# Substitutions in a minibinder against phosphoglycerate mutase

The target is phosphoglycerate mutase from Candidatus Woesebacteria.

Target sequence: MTYYIFRHGETFFTKNDVPYGDNYETAEIIPEAIPVIEKIGNYLNDKLENNNYTSPFKRSLQTVEIVEKITGKKFIPDVRLSEERVSHAKETLAQMEERLRSFLNDVKKGNPESVAICSHGWPIAAFISIITKDRVTKFDLSCYPKCGVLTVIEGTSLKTLDFN

Starting binder sequence: MSFYYDGLSEEEITELANQHKDKFKPYVEKFMEEIKGIKDEYEIKAIANEIAYELLDKYGDEEEAYLLYAYMIVLAESN

Folding the sequences together gives this model.
Amino acid sequence: MTYYIFRHGETFFTKNDVPYGDNYETAEIIPEAIPVIEKIGNYLNDKLENNNYTSPFKRSLQTVEIVEKITGKKFIPDVRLSEERVSHAKETLAQMEERLRSFLNDVKKGNPESVAICSHGWPIAAFISIITKDRVTKFDLSCYPKCGVLTVIEGTSLKTLDFN
Amino acid sequence: MSFYYDGLSEEEITELANQHKDKFKPYVEKFMEEIKGIKDEYEIKAIANEIAYELLDKYGDEEEAYLLYAYMIVLAESN
Repeated sequence: MTYYIFRHGETFFTKNDVPYGDNYETAEIIPEAIPVIEKIGNYLNDKLENNNYTSPFKRSLQTVEIVEKITGKKFIPDVRLSEERVSHAKETLAQMEERLRSFLNDVKKGNPESVAICSHGWPIAAFISIITKDRVTKFDLSCYPKCGVLTVIEGTSLKTLDFN
Repeated sequence: MSFYYDGLSEEEITELANQHKDKFKPYVEKFMEEIKGIKDEYEIKAIANEIAYELLDKYGDEEEAYLLYAYMIVLAESN
């Protein structure tokens, strides 16, 4: 089974390394993100099945919309893929891990050939560690690829493709 | 740019790491050797992550491994 994991497209906030603030759920991708996301879509065009999921956050929805147009494959929003709320004291690290494991357990049912996931930095770092090591620590959370990078996991083997 | 865990500055991380200097030394030496010629921040963080897991697996102290990870990142940014 192959995982295709990518972060939402670049936003004003990721580009400028500033907090989202009140724009946490509503922040949008910048126009410069579009051609990079199109490259990811072109790579995925002959690879996706029907097991594709996205965070419900605006920037993630905008990202997968571009990929959907290129691949003809739909992405299903799932609240378990939402950005971390640990830093806002609205969930613990253990609670975040629990929702991500719940998601992975559900999408592995039926033993699909592939699963695609569009999500956020901390959730992606946690996914990578859960899939490859079956554990999550605090020092995993800063280890996520930047926007425009596709992570491909086959078993415990991981590679990244940088489309920037 | 610089990366602070739990809101600590680079100086604060270094001061804490000095309390573990002898234990951290072989891990830091391994890290600095392995990142030679690598400029990609994700690759550097991945190397630091794996080395922090080596210390965690040996001594079982998650806070100490996290401190080692943070210290290695401080050193990489100063390099």

Every structure and effect on binding here comes from a prediction model, so each is a presumably reasonable guess and none is a measurement.

## Round 1: A to L at position 52

Carrying A to L at position 52, the binder is predicted to be severely impaired relative to the starting design. A52, on the binder's second helix, lies against target F139. With leucine, the complex has no reliable arrangement, probably because the larger side chain takes space the phenyl ring needs.

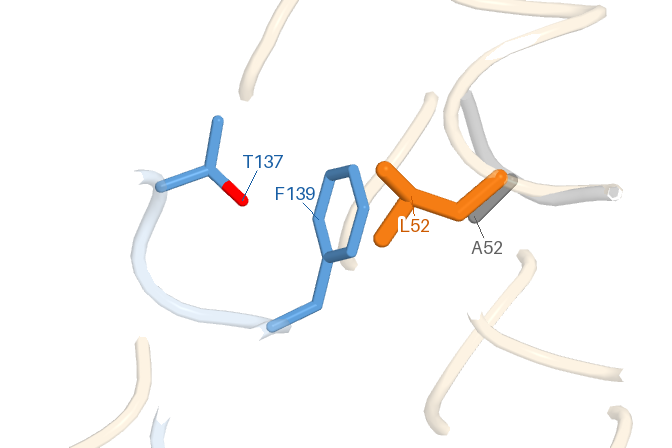
A to L at position 52, overlaid on the earlier pose, with the old side chain gray, the new one orange and target T137 and F139 blue. Each close-up shows one of several predicted models, with close polar atoms joined by dashes; the text goes by what most predictions agree on, which may be fewer bonds.

## Round 2: Y to K at position 53

With Y to K at position 53 in place, predicted binding falls sharply. The tyrosine rests against target K133, R135, T137, F139 and D140, and hydrogen bonds to T137 and D140. The lysine variant cannot be placed with confidence. It likely suffers from losing the broad ring and bringing positive charge near target K133 and R135.

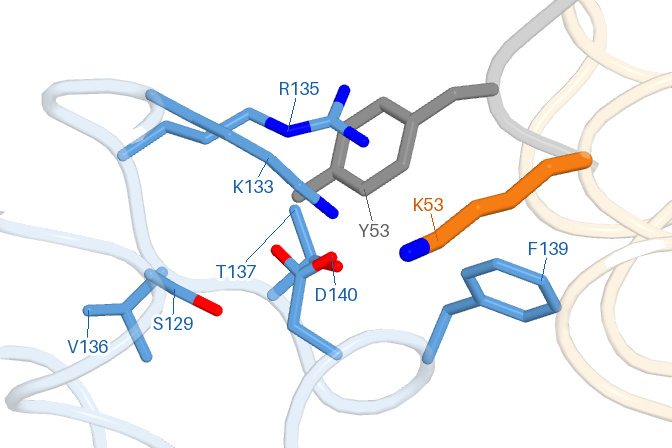
Y to K at position 53, with target K133, R135, T137, F139 and D140.

## Round 3: E to W at position 50

Following E to W at position 50, the binder is expected to bind about as tightly as the current lead. Binder E50 forms a salt bridge with target K133, whereas tryptophan finds no lasting partner. Binder N49 gains a hydrogen bond to that lysine and loses its packing against target F139. The salt bridge seems dispensable, but the substitution is not kept.

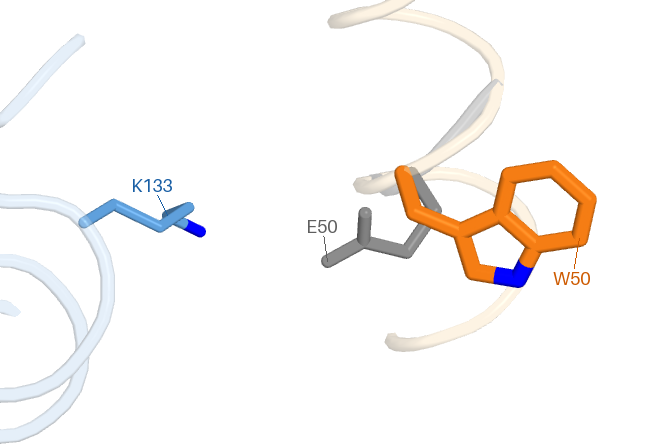
E to W at position 50, with target K133.

## Round 4: K to E at position 58

The computed outcome of K to E at position 58 is no real change in binding. Neither side chain engages the target steadily, which may be why the charge reversal is tolerated, although binder N49 again loses its packing on target F139. The starting design remains the current lead.

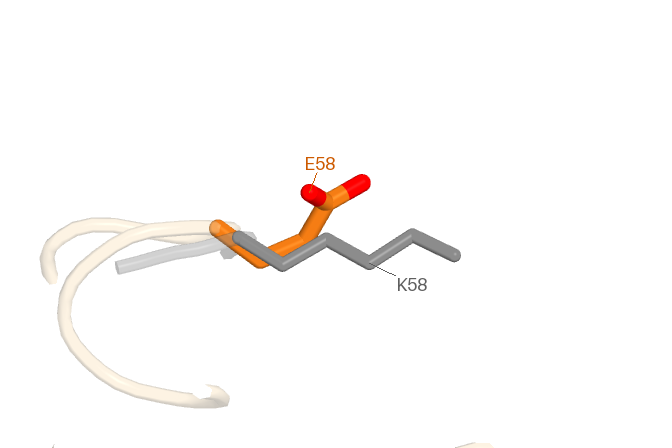
K to E at position 58, with no target residue near enough to draw.

## Round 5: L to Y at position 56

Carrying L to Y at position 56, the binder is modelled as much weaker. Binder L56 sits against target F139, and tyrosine leaves no convincing docked structure. As at position 52, a helical turn away, crowding is the likely cause.

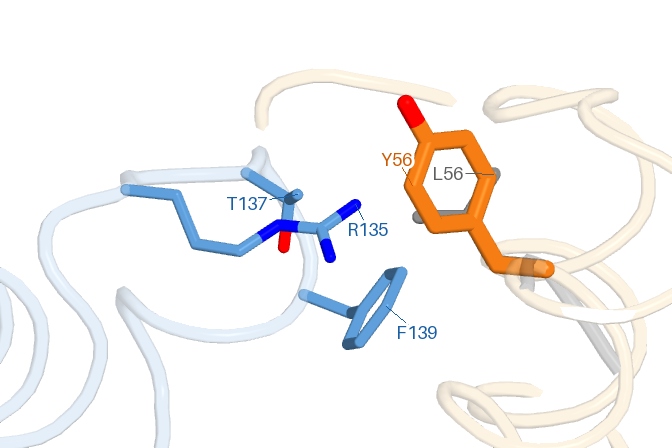
L to Y at position 56, overlaid on the earlier pose, with target R135, T137 and F139.

## Round 6: Y to E at position 42

With Y to E at position 42 in place, predicted binding falls. The tyrosine covers target C143, Y144 and P145, while glutamate only grazes target K146. Binder N49 gains a hydrogen bond to target K133, and binder Y69 settles against target S142, but these apparently cannot replace a ring on a largely nonpolar stretch of loop.

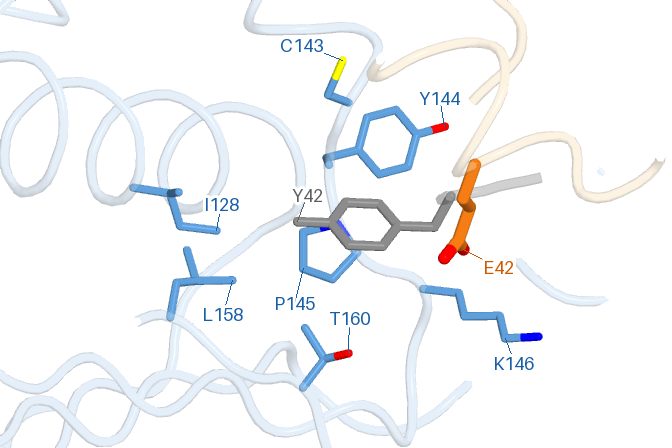
Y to E at position 42, with target C143, Y144, P145 and K146.

## Round 7: F to M at position 3, Y to Q at position 69

Following F to M at position 3 and Y to Q at position 69, the binder is expected to bind far less tightly. Binder F3 touches target S142, while Y69, on the binder's third helix, hydrogen bonds to that serine and lies against target F139 and C143. The variant has no dependable binding mode. Two aromatic rings go at once, so neither loss can be singled out.

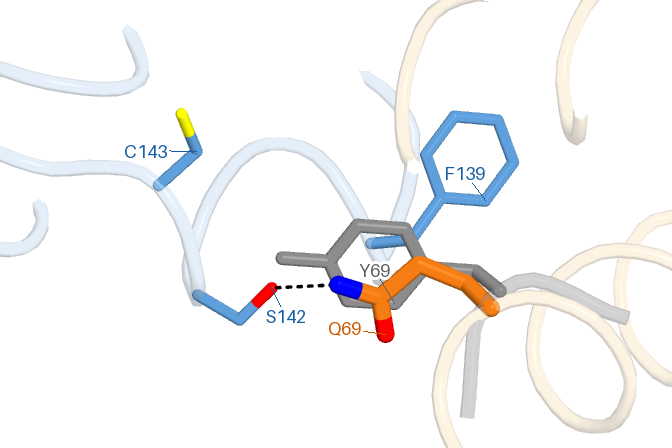
Y to Q at position 69, with target F139, S142 and C143.

## Round 8: F to E at position 3, K to E at position 58

The predicted outcome of F to E at position 3 with K to E at position 58 is a gain in binding. Position 3, in a binder loop, gives up its contact with target S142, and neither glutamate holds the target steadily, so the contacts do not explain the gain. Since the substitution at 58 is neutral alone, position 3 or the combination is probably responsible. Both are carried forward in the current lead.

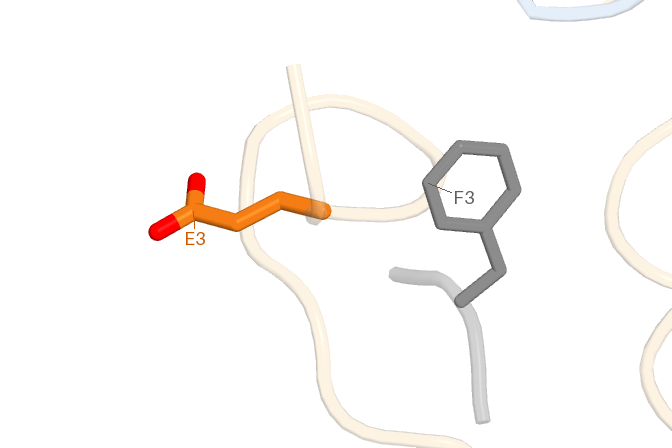
F to E at position 3, with the old binder overlaid on the new pose and no target residue near enough to draw.

## Round 9: Y to R at position 42

Carrying Y to R at position 42, the binder is predicted to be impaired relative to the current lead. Arginine trades the packing on target C143, Y144 and P145 for a salt bridge to target D162, and comes close to the like charge of target K146. Binder N49 and Y69 gain the same contacts as in round 6, while binder K45 loses a hydrogen bond to the backbone of target S142. Either charge does worse here, suggesting that the ring's packing matters most.

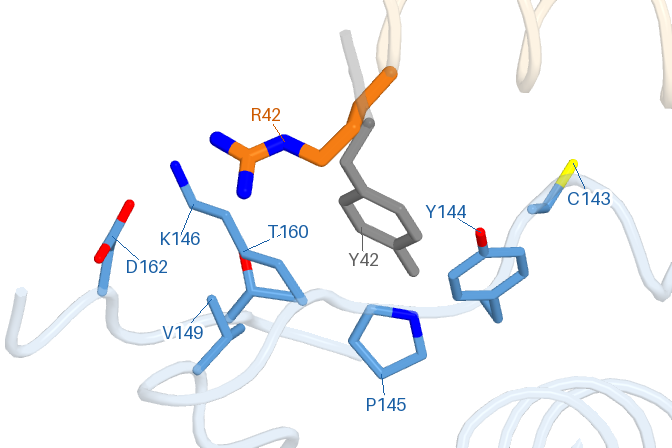
Y to R at position 42, with target C143, Y144, P145, K146 and D162.

## Round 10: Y to S at position 42, Y to M at position 53

With Y to S at position 42 and Y to M at position 53, computed binding drops steeply, and the binder's placement becomes uncertain. Serine is presumably too small to cover target C143 through P145, and methionine cannot reproduce the hydrogen bonds that Y53 of the current lead makes to target S129, T137 and D140. Either could account for the loss.

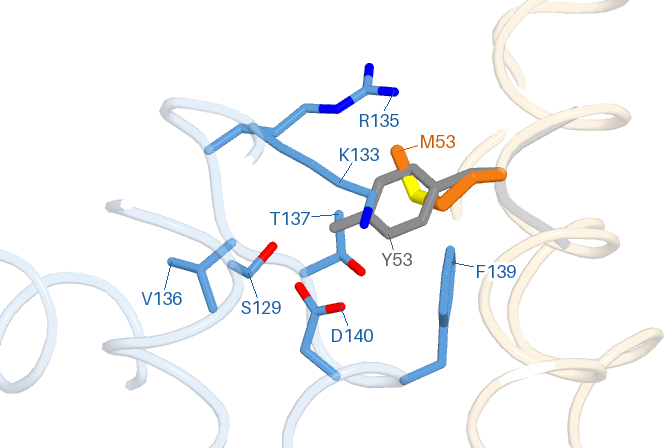
Y to M at position 53, overlaid on the earlier pose, with target S129, T137, F139 and D140.

## Round 11: Y to N at position 53

Following Y to N at position 53, the binder is expected to hold the target much less tightly. No trustworthy complex emerges. Asparagine can form hydrogen bonds, but it probably lacks both the reach to target S129, T137 and D140 and the tyrosine's flat packing surface.

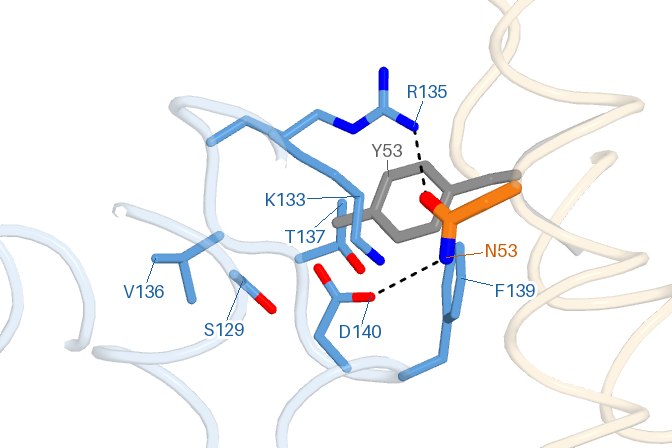
Y to N at position 53, with target S129, K133, T137, F139 and D140.

## Round 12: Y to R at position 42, Y to K at position 66

The modelled outcome of Y to R at position 42 with Y to K at position 66 is a large loss of binding. Binder Y42 covers target C143 through P145, and binder Y66 leans on target K138 and F139; without them, docking is unreliable. The arginine alone costs less in round 9, so the lysine seems to add harm, perhaps by replacing a ring with positive charge beside target K138.

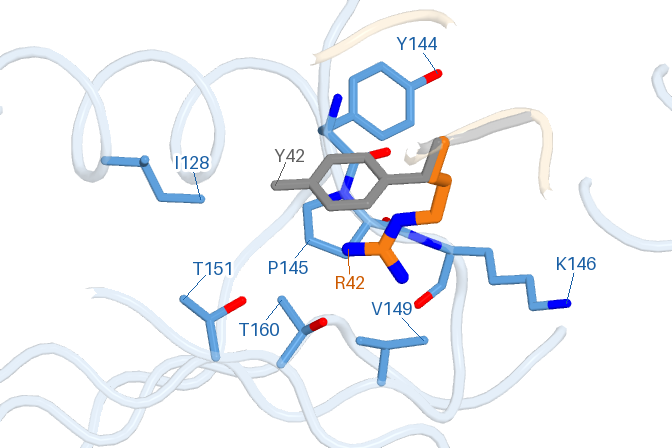
Y to R at position 42, overlaid on the earlier pose, with target Y144, P145 and K146.

## Round 13: A to V at position 46

Carrying A to V at position 46, the binder is improved in predicted binding. The alanine, on the second helix, only brushes target C143, whereas valine fits against it, plausibly filling a small hydrophobic gap. The salt bridge from binder E50 to target K133 disappears, again suggesting it matters little. Valine joins the current lead.

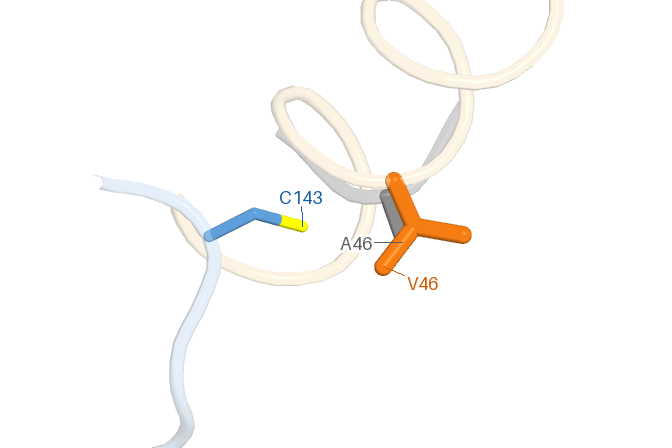
A to V at position 46, with target C143.

## Round 14: A to G at position 65, Y to E at position 69

With A to G at position 65 and Y to E at position 69 in place, predicted binding falls a long way. Both original residues contact target F139, and the tyrosine also hydrogen bonds to target S142. The variant has no well-defined position on the target. Glycine may loosen the helix and glutamate may put charge against the phenyl ring, but their effects cannot be separated.

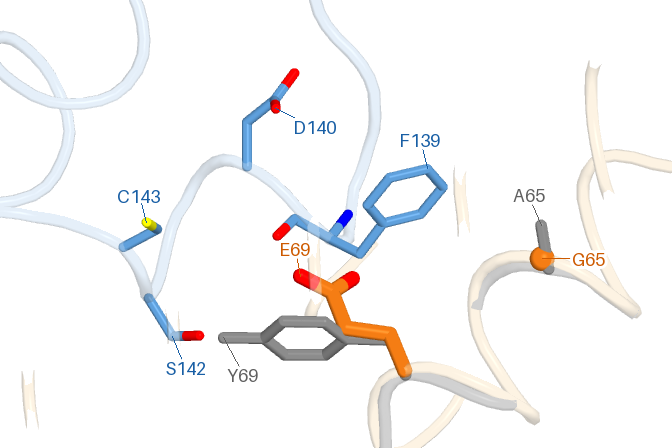
Y to E at position 69 and A to G at position 65, overlaid on the earlier pose, with target F139, D140, S142 and C143.

## Round 15: Y to F at position 69, A to S at position 70

Following Y to F at position 69 and A to S at position 70, the binder is expected to bind more tightly. Phenylalanine gives up the hydrogen bond to target S142, keeps target F139 and adds target C143. Position 70 has no steady target contact before or after. Binder N49 also gains packing on that cysteine as binder V46 loses it, and binder K45 loses its hydrogen bond to the backbone of target S142. A purely nonpolar ring may suit this site, though the serine could contribute indirectly. Both enter the current lead.

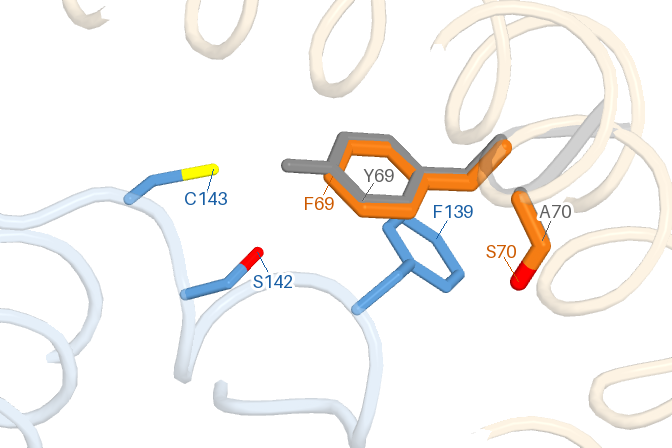
Y to F at position 69 and A to S at position 70, with target F139, S142 and C143.

## Round 16: E to W at position 3, N to D at position 49

The computed outcome of E to W at position 3 with N to D at position 49 is a heavy loss of binding. Binder E3 only skims target K138, while tryptophan lies against target W122, S142 and Y144. Binder N49 hydrogen bonds to target D140 and the backbone of target F139. Aspartate loses those bonds and sits near the negative D140, although it pairs with target K133 and contacts target F139 and C143. Losing the amide donor is a plausible cause, but neither substitution is tested alone.

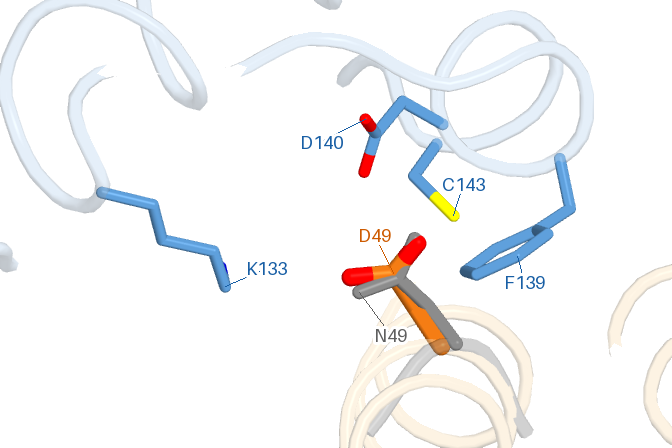
N to D at position 49, with target K133, F139, D140 and C143.

## Round 17: A to V at position 52, A to S at position 65

Carrying A to V at position 52 and A to S at position 65, the binder is predicted to be far weaker than the current lead. Both alanines touch target F139. Valine keeps that contact, serine scarcely does, and binder F69 shifts from target C143 toward target S142. Added bulk, added polarity or both may disturb the fit around the target's phenyl ring.

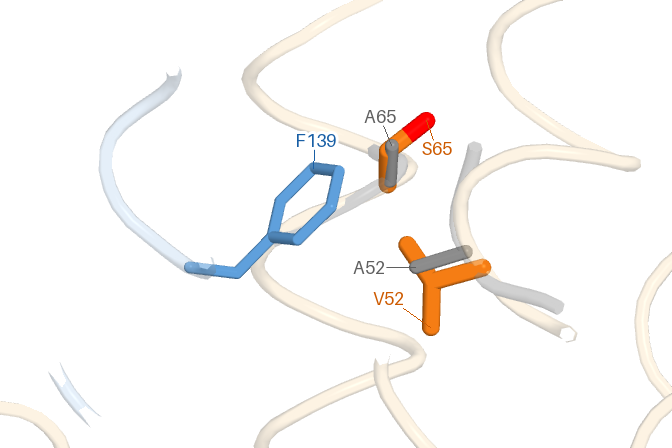
A to V at position 52 and A to S at position 65, with target F139.

## The final design and what the target wants

The best design is that of round 15, predicted to bind far better than the start. It carries F to E at position 3, A to V at position 46, K to E at position 58, Y to F at position 69 and A to S at position 70.

Final binder sequence: MSEYYDGLSEEEITELANQHKDKFKPYVEKFMEEIKGIKDEYEIKVIANEIAYELLDEYGDEEEAYLLFSYMIVLAESN

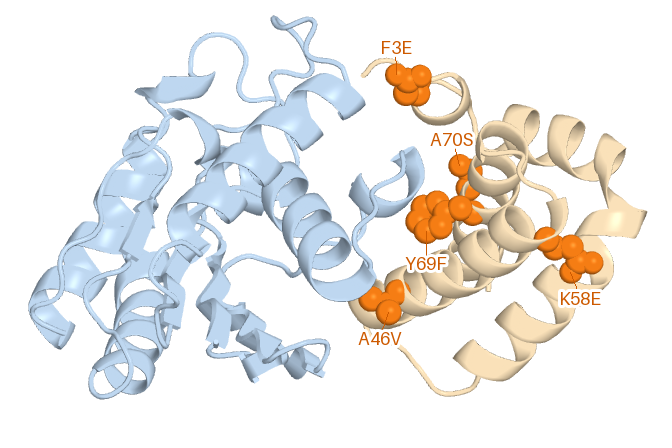
The final complex, with the target pale blue, the binder pale orange and side chains that differ from the start as orange spheres.

The predictions favor a snug, nonpolar pocket for target F139, built from binder A52, Y53 and L56 on the second helix and A65, Y66 and F69 on the third. They favor keeping alanine at 52 and 65, leucine at 56 and aromatic rings at 66 and 69, with no need for a hydroxyl at 69. Position 53 does best as tyrosine, which both packs and hydrogen bonds, and the amide of binder N49 appears well matched to target D140 and the F139 backbone.

Beside the pocket, the predictions favor tyrosine at 42 over target C143 through P145, and a modest hydrophobic residue at 46. In the final model, binder D57 pairs with target R135 and binder M1 rests on target W122 and L141, though neither position is varied. Binder positions 50 and 58 look tolerant. The changes to avoid, by these predictions, are extra bulk or polarity in the pocket, probably a negative charge beside target D140, and exchanging the tyrosines at 42, 53 or 66 for charged side chains, even when a salt bridge results.